# Changing a nanobody against LptC, step by step

The target is the LPS export ABC transporter periplasmic protein LptC, from Gemmatimonadota.

Target sequence: MRHASRVVVMALAALGAACQNSAPPVPVASRTILPDSANQMMFGVRFNLADNGLRRAELFADTAYMYDENTRTELRKVNATFFKQGTGEKDATMTSLQATYNTRLGSMEGRGKVVVISADGRKLETPQLRYDPAKNEISSDSAFVMTEGRRRSEGIGFTSDPDLKTIRVFRNWKASGERVPIPKQ

Starting nanobody, numbered sequentially along the chain: QVQLQESGGGSVQAGGSLRLSCVASGSIFSILRTDWYRQAPGKQRELVAGITSGGRTTYGDFVKGRFTISRDNAKNTVYLQMDSLKPEDTAVYYCAALAFDQGGTLDRYWGHGTQVTVSS

This is the structural model for those sequences.
């Protein structure tokens, strides 16, 4: 895959930053969400999400906008991979149209057509999802649909690990299909 | 390849002061924030203070105005001024930086730590 343009864009901005700590970031081409201008805009970024040095996830975004003195980062076209503790193997993937990254807490909130797919083939869809790397936990207060083969379940609100093996549903759980487990309430 | 080096630790009597420094070097595109953490033996690592590239600061509750974080962008250095030190402040102090490297990857980098010991 040719992501060289992504790296080249970052390298061009880095060349400007190579004049050291006062160099301006890549200029914002347009405003996207707030009356305040973004402090910085970057293309083709990668985020490593960790807890005390333990790698939890890697996230790619097409575009990143930094706001509020770099305390909040808004991301577009997000693709994340969650890793199993101990082995480093892929545990699940997630995609969303946008996300917010909190630089102080290291947490992430995905929004817009959020899809999580476990390595074992479970799929969860929701409009909004939060990830806490300290707990290695995904959660939402929104409606969701989960499928595995012919099995389908839905509800409003959940917590789970990223591989969707131990999902806890808050309310309105409903399931159909062959041998669907009943989540805890 | 970003590297952090702490300095300025040492031994001091209760009520005394120390100034810690954290110098960042390597293939740095930009640093978004730098934090100081501490860890005493048998205890969990805890946030002491943090500062963003824009100058916004955060302090742990136990600091109670005794410590001040600041930065010098020209030197890629973040300082922690620690005043009115107490024996409870004895710990290894680590700096951590959230930074983009020259390859466009955001990651958190850690220093090796510097010991602070406060005598009664």

All structures and effects here come from comparing computed predictions of the interface, and none was measured.

## Step 1: R33N/R108D

Q: Binder R33 in CDR1 rests against target T103 and R104, while binder R108 in CDR3 hydrogen-bonds to the backbone of that threonine. What happens with asparagine and aspartate in their places?

A: The variant ranks lower, and the starting design remains the baseline. No reliable binding pose emerges. One or both arginines may help hold this target loop.

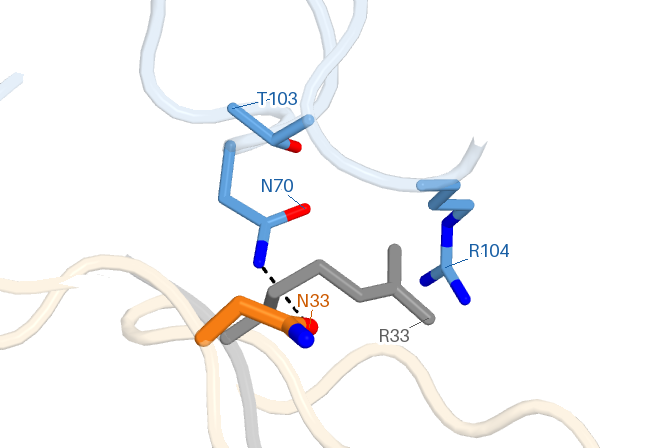
R33N beside target N70, T103 and R104, with the old side chain gray, the new one orange and target residues blue. These views use one predicted model apiece and draw its polar contacts as dashes; some don't hold up in repeat predictions, and the text doesn't count them.

## Step 2: L32R/D107R

Q: Binder L32 lies against target N70, and binder D107 hydrogen-bonds to target N48. How do two arginines fare here?

A: They are predicted to be strongly deleterious and are dropped. The nanobody cannot be placed with confidence, perhaps because a long, charged side chain fits poorly at one or both sites.

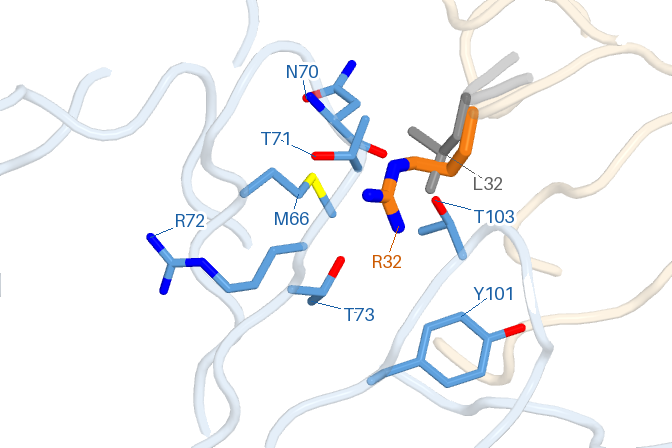
L32R, laid onto the earlier design's pose, among target M66, N70, Y101 and T103.

## Step 3: S30L/D107S

Q: Binder S30 only grazes target Q40, while binder D107 both contacts and hydrogen-bonds to target N48. What follows from enlarging the first and shrinking the second?

A: A predicted gain, making S30L/D107S the baseline. L30 lightly contacts target Q40 and M66, and S107 keeps the hydrogen bond. Serine may supply that bond without the cost of partly burying a charge, although the leucine could also contribute.

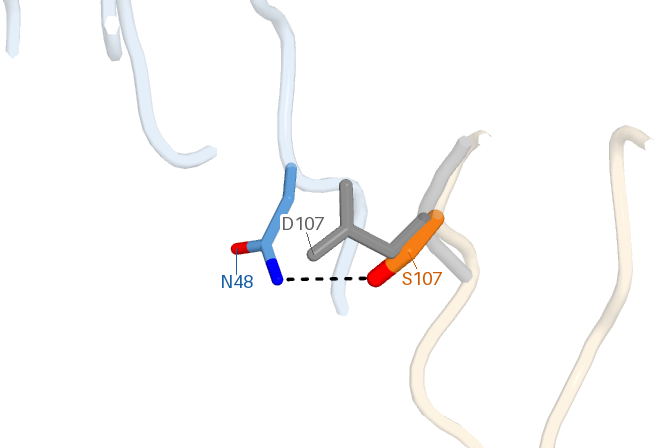
D107S next to target N48.

## Step 4: L30S/S107L

Q: Binder L30 now brushes target Q40 and M66, and binder S107 bonds to target N48. What if leucine and serine trade places?

A: The swap ranks far lower and is discarded, with no dependable pose. Leucine's side chain cannot hydrogen-bond to target N48, which may be part of the reason.

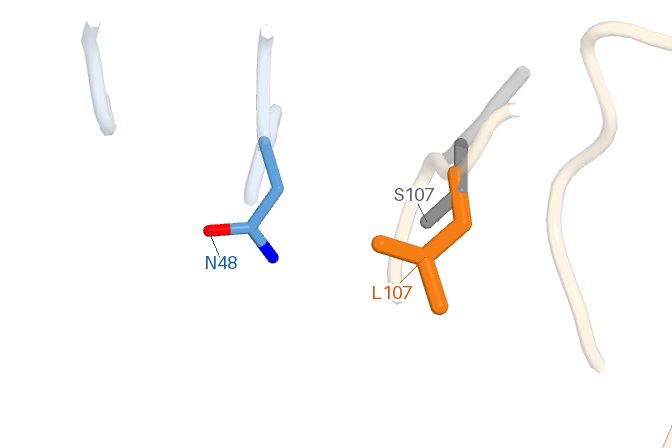
S107L next to target N48.

## Step 5: L30S/R108K

Q: Binder L30, at the edge of target Q40 and M66, again becomes serine. This time binder R108, bonded to the backbone of target T103, becomes lysine. What is the effect?

A: The pair is predicted to be neutral, so the baseline stays. In a different pose, S30 has no stable contact, while K108 keeps the backbone bond and leans on target T103. Since L30S is tolerated here, S107L is the likelier cause of the loss in step 4.

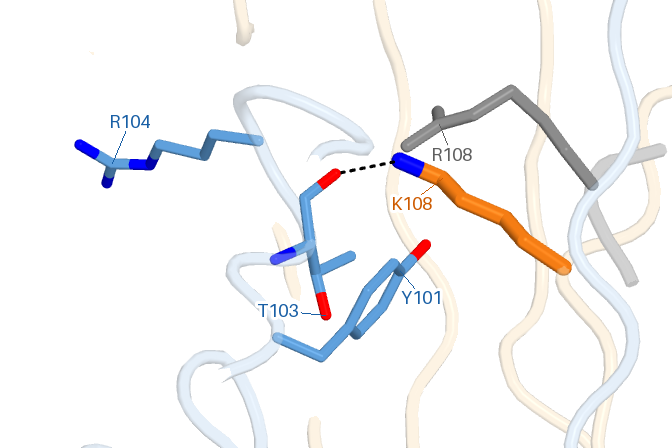
R108K with target Y101, T103 and R104.

## Step 6: L32I/G54S

Q: Binder L32 sits against target M66 and N70, and G54 in CDR2 just reaches target E69. How do isoleucine and serine compare?

A: They rank lower and are not kept. S54 meets target E69, but I32 retains only target M66. Elsewhere, binder F29 and F100 lose target M42 and F47 respectively, and binder G104 loses its backbone bond to target R46. Small changes in shape seem to disturb the wider interface.

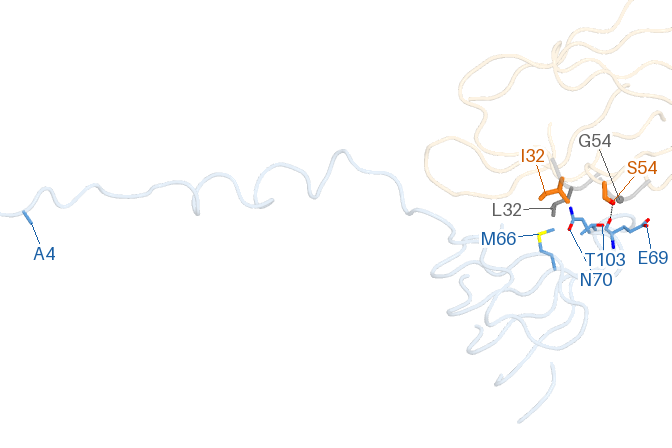
L32I/G54S near target M66, E69, N70 and T103.

## Step 7: S53A/F100Y

Q: Binder S53 hydrogen-bonds to target N70, and binder F100 nestles against target M42, V45 and F47. What if the first loses a hydroxyl and the second gains one?

A: A large predicted loss rules out the pair, and the pose becomes uncertain. A tyrosine hydroxyl may suit that hydrophobic patch poorly, but its effect cannot be separated from removing the serine's bond.

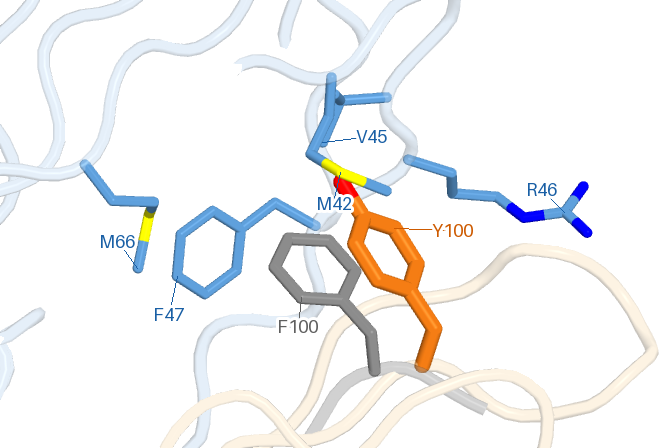
F100Y among target M42, V45, F47 and M66.

## Step 8: T58I/L106F

Q: Binder T58 skims target R104. Binder L106 pairs its backbone with target R46 and N48, and its side chain covers target F47 and Y101. What do isoleucine and phenylalanine do?

A: The ranking hardly moves, and the baseline stands. I58 has no steady partner, while F106 preserves the leucine's contacts, suggesting room for a ring. Some nearby interactions disappear, including the bond from binder S107 to target N48, so that bond alone cannot explain step 4.

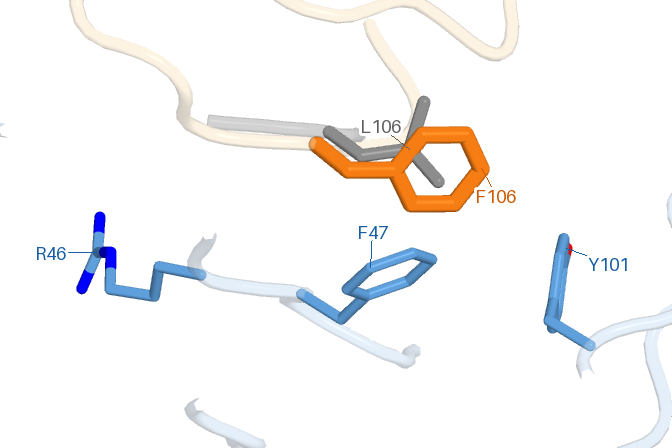
L106F with target R46, F47 and Y101.

## Step 9: T105W/L106S

Q: Binder T105 lies along target R46, next to binder L106 on target F47 and Y101. How does a tryptophan followed by a serine fare?

A: This variant ranks far lower and is set aside. It has no trustworthy pose. Serine probably leaves the two aromatic rings poorly covered, where leucine and phenylalanine both serve, though the bulky tryptophan may also interfere.

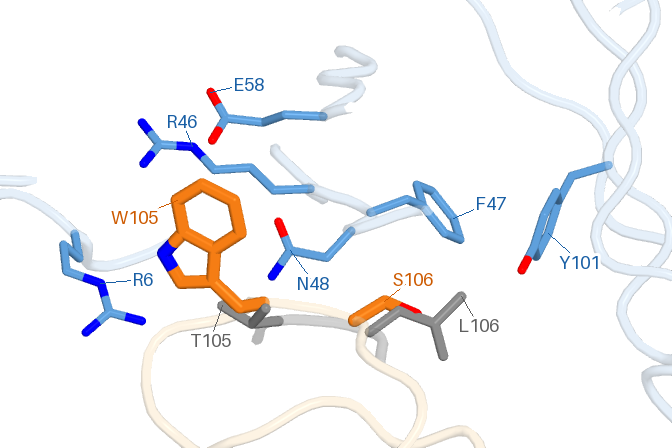
T105W/L106S near target R46, F47, N48 and Y101.

## Step 10: T58A/G104L

Q: Binder T58 makes only glancing contact with target R104, and binder G104 shares a backbone hydrogen bond with target R46. What comes of alanine and leucine here?

A: The pair is predicted to be strongly beneficial and becomes the baseline. Binder L104 keeps the backbone bond and adds packing against target P27, M42 and V45. A58 has no lasting contact, and binder L32 trades target N70 for T103. Covering more hydrophobic surface with L104 is a plausible explanation, though this step does not isolate it.

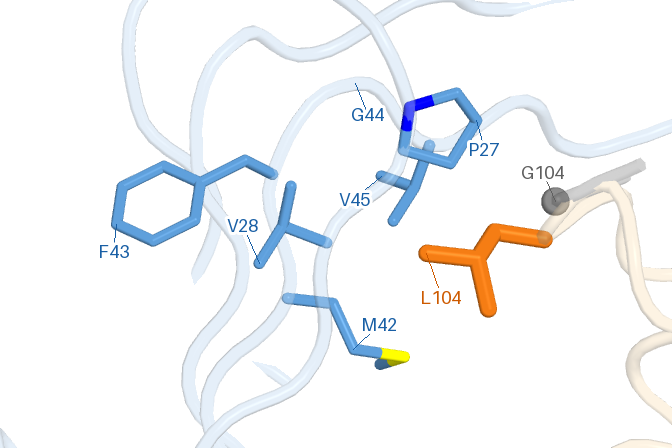
G104L beside target P27, M42 and V45.

## Step 11: L104A/T105A

Q: Binder L104 spans target P27, M42 and V45, and binder T105 rests on target R46. What if both become alanine?

A: The result is a predicted loss, so L104 and T105 stay. A104 keeps the backbone bond but packs only against target V45, while A105 still meets target R46. This supports the idea that leucine's reach matters at binder position 104.

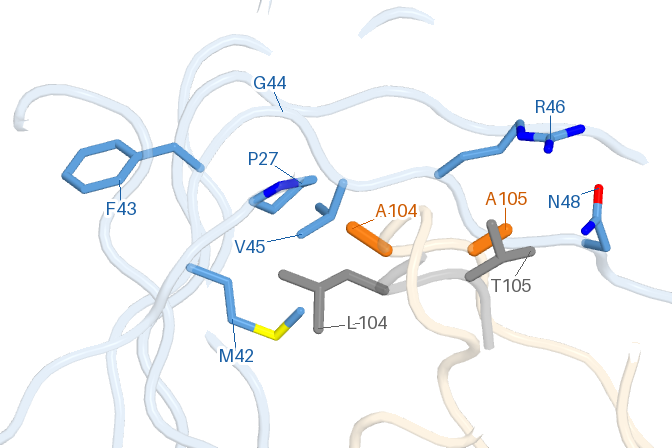
L104A/T105A with target P27, M42, V45 and R46.

## Step 12: R56G/G103S

Q: Binder R56 sits close to another positive charge, target R104, and binder G103 grazes target P27. Do glycine and serine alter the ranking?

A: Not appreciably, and neither is adopted. G56 makes no consistent contact, and S103 brushes target G44. Any repulsion between the arginines appears to cost little.

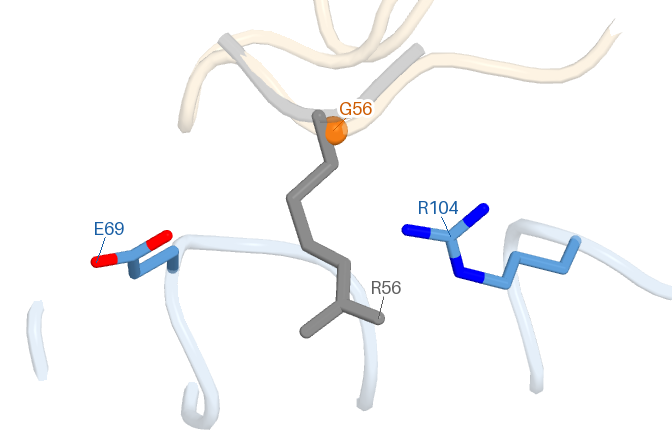
R56G near target E69 and R104.

## Step 13: R56Y/G103M

Q: What if the same binder residues, R56 near target R104 and G103 near target P27, become tyrosine and methionine?

A: These changes are also predicted to be neutral, leaving the baseline as it is. Y56 lies against target R104, and M103 faintly contacts target R6 and G44. Both positions accept very different side chains, which suggests they are peripheral.

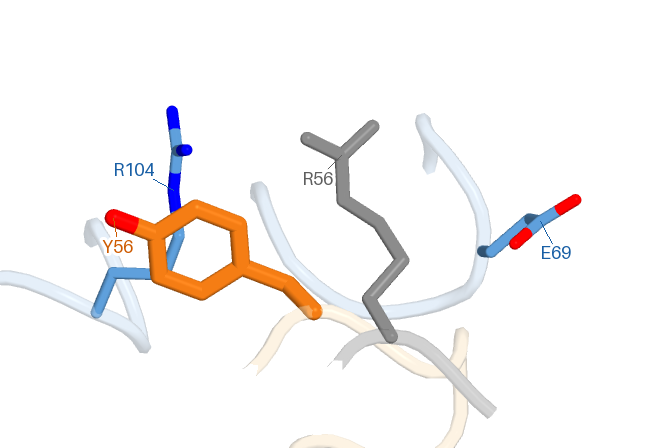
R56Y near target E69 and R104.

## Step 14: T52L/G54N

Q: In CDR2, T52 lightly contacts target T71 and R104, as G54 does target E69. How do leucine and asparagine perform?

A: They rank higher and join the baseline. L52 settles against target T71, T103 and R104, and N54 against target E69 and T71. Binder L30 gains contact with target N70, although binder S53 loses its earlier bond to that residue. Together, the larger side chains probably fill space between the two target loops.

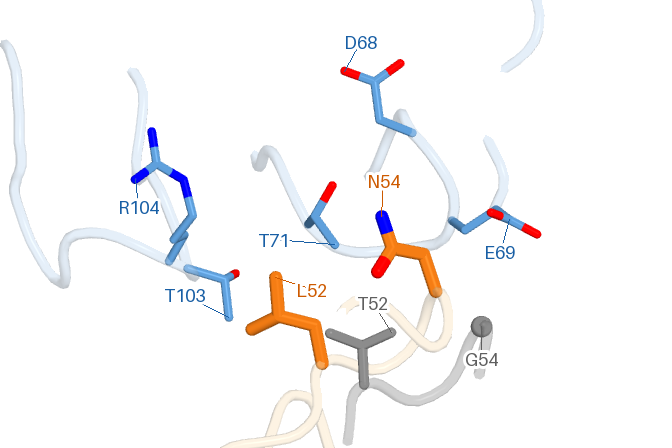
T52L/G54N among target E69, T71, T103 and R104.

## Step 15: F29L/A58T

Q: Binder F29 covers target Q40 and M42, while binder A58 has no regular partner. What happens with leucine at 29 and threonine restored at 58?

A: The variant ranks level with the baseline and is not carried forward. L29 still meets target M42, and T58 makes no steady contact. Binder R56 and F100 pick up target R104 and V45 respectively. Position 58 seems to matter little, which points to G104L as the source of the gain in step 10.

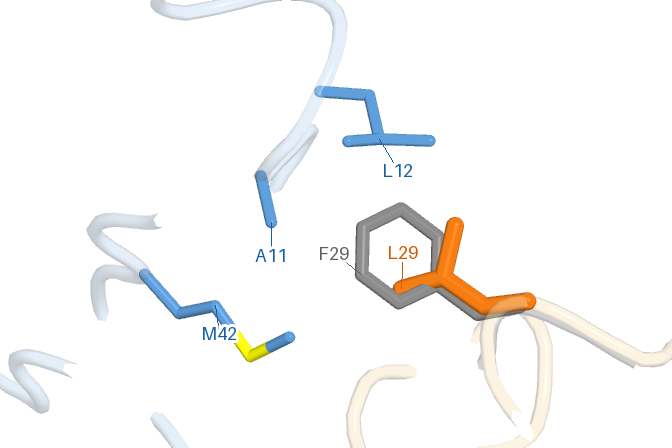
F29L near target A11, L12 and M42, with the old binder laid onto the new pose.

## Step 16: L98P/L106V

Q: Binder L98 and L106 both touch target Y101, and L106 also contacts target F47 and pairs with its strand. What do proline and valine bring?

A: They bring a large predicted loss and are rejected. No convincing pose remains. Proline may distort the base of CDR3, and the shorter, beta-branched valine may fail to cover the aromatic rings. Either could be responsible.

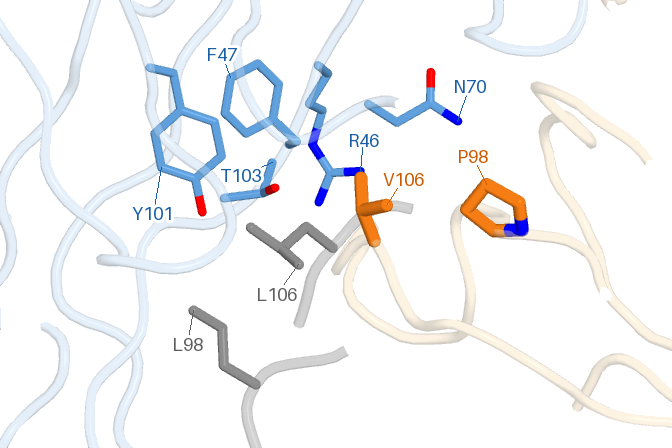
L98P/L106V with target R46, F47, Y101 and T103.

## Step 17: R33S/S107I

Q: Binder R33 hydrogen-bonds to the backbone of target T103 and R104, and binder S107 to target N48. How do serine and isoleucine compare?

A: The pair is predicted to be deleterious, so the baseline holds. S33 scarcely reaches target T103, and I107 touches target N48 without bonding to it. The missing hydrogen bonds are a likely cause, consistent with the loss when R33 is replaced in step 1.

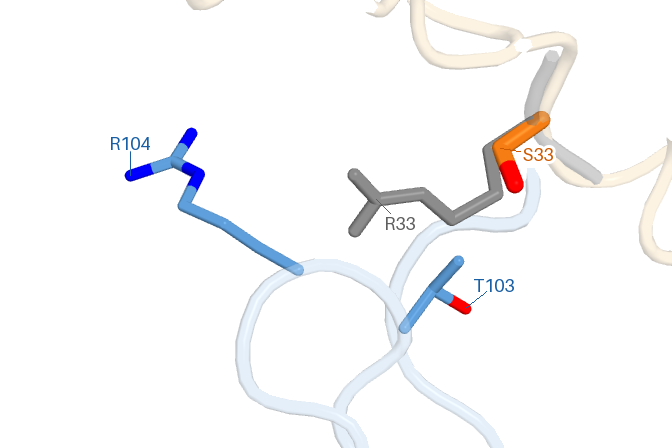
R33S beside target T103 and R104.

## Step 18: F29L/T105E

Q: Binder F29 lies over target Q40 and M42, and binder T105 hydrogen-bonds to target R46. What follows from leucine at 29 and a negative charge at 105?

A: The predicted effect is neutral, and the changes are left out. L29 only skims target M42. E105 rests against target R46 without forming a salt bridge and hydrogen-bonds to target N48. It also approaches target E58, whose like charge may offset any benefit.

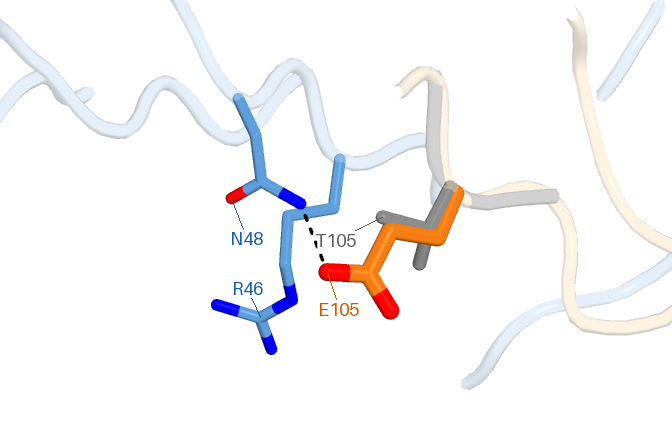
T105E beside target R46 and N48.

## The resulting design

The best design is the baseline from step 14. It carries S30L/T52L/G54N/T58A/G104L/D107S, ranks far higher than the start and has a confidently predicted interface.

Final sequence: QVQLQESGGGSVQAGGSLRLSCVASGSIFLILRTDWYRQAPGKQRELVAGILSNGRTAYGDFVKGRFTISRDNAKNTVYLQMDSLKPEDTAVYYCAALAFDQGLTLSRYWGHGTQVTVSS

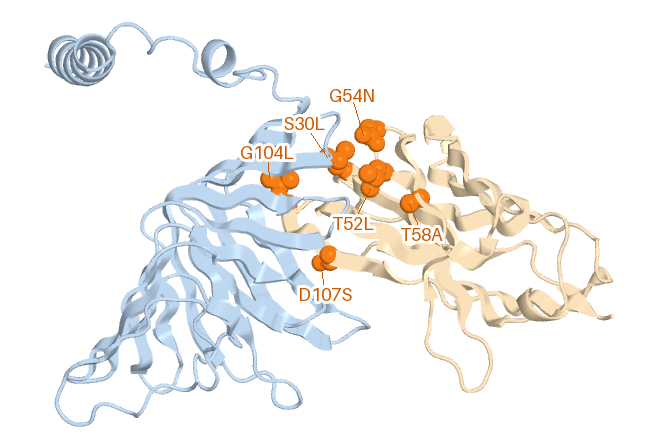
The whole final complex, with the target pale blue, the binder pale orange and side chains that differ from the start shown as orange spheres.

## What this target wants from a binder

The predictions favor a CDR3 that pairs its backbone with the target strand at R46 and N48 and covers the neighboring hydrophobic surface. Binder L104 meets target M42, binder F100 meets target M42, F47 and M66, and binder L98 meets target Y101. Binder position 106 appears to need a large hydrophobic residue, leucine or phenylalanine, over target F47 and Y101. At binder position 107, a small polar serine facing target N48 features in the highest-ranking designs.

Around the target loops, the predictions favor keeping binder R33 for its bonds to the backbone of target T103 and R104, with leucines at binder positions 30 and 32 and the L52/N54 pair in CDR2. Binder positions 56, 58 and 103 look permissive, and position 29 accepts leucine.

The changes to avoid come from pairs, so individual blame is uncertain. The largest predicted losses accompany serine or valine at binder position 106, proline at 98, tryptophan at 105, arginine at 32, arginine or leucine at 107, and S53A/F100Y.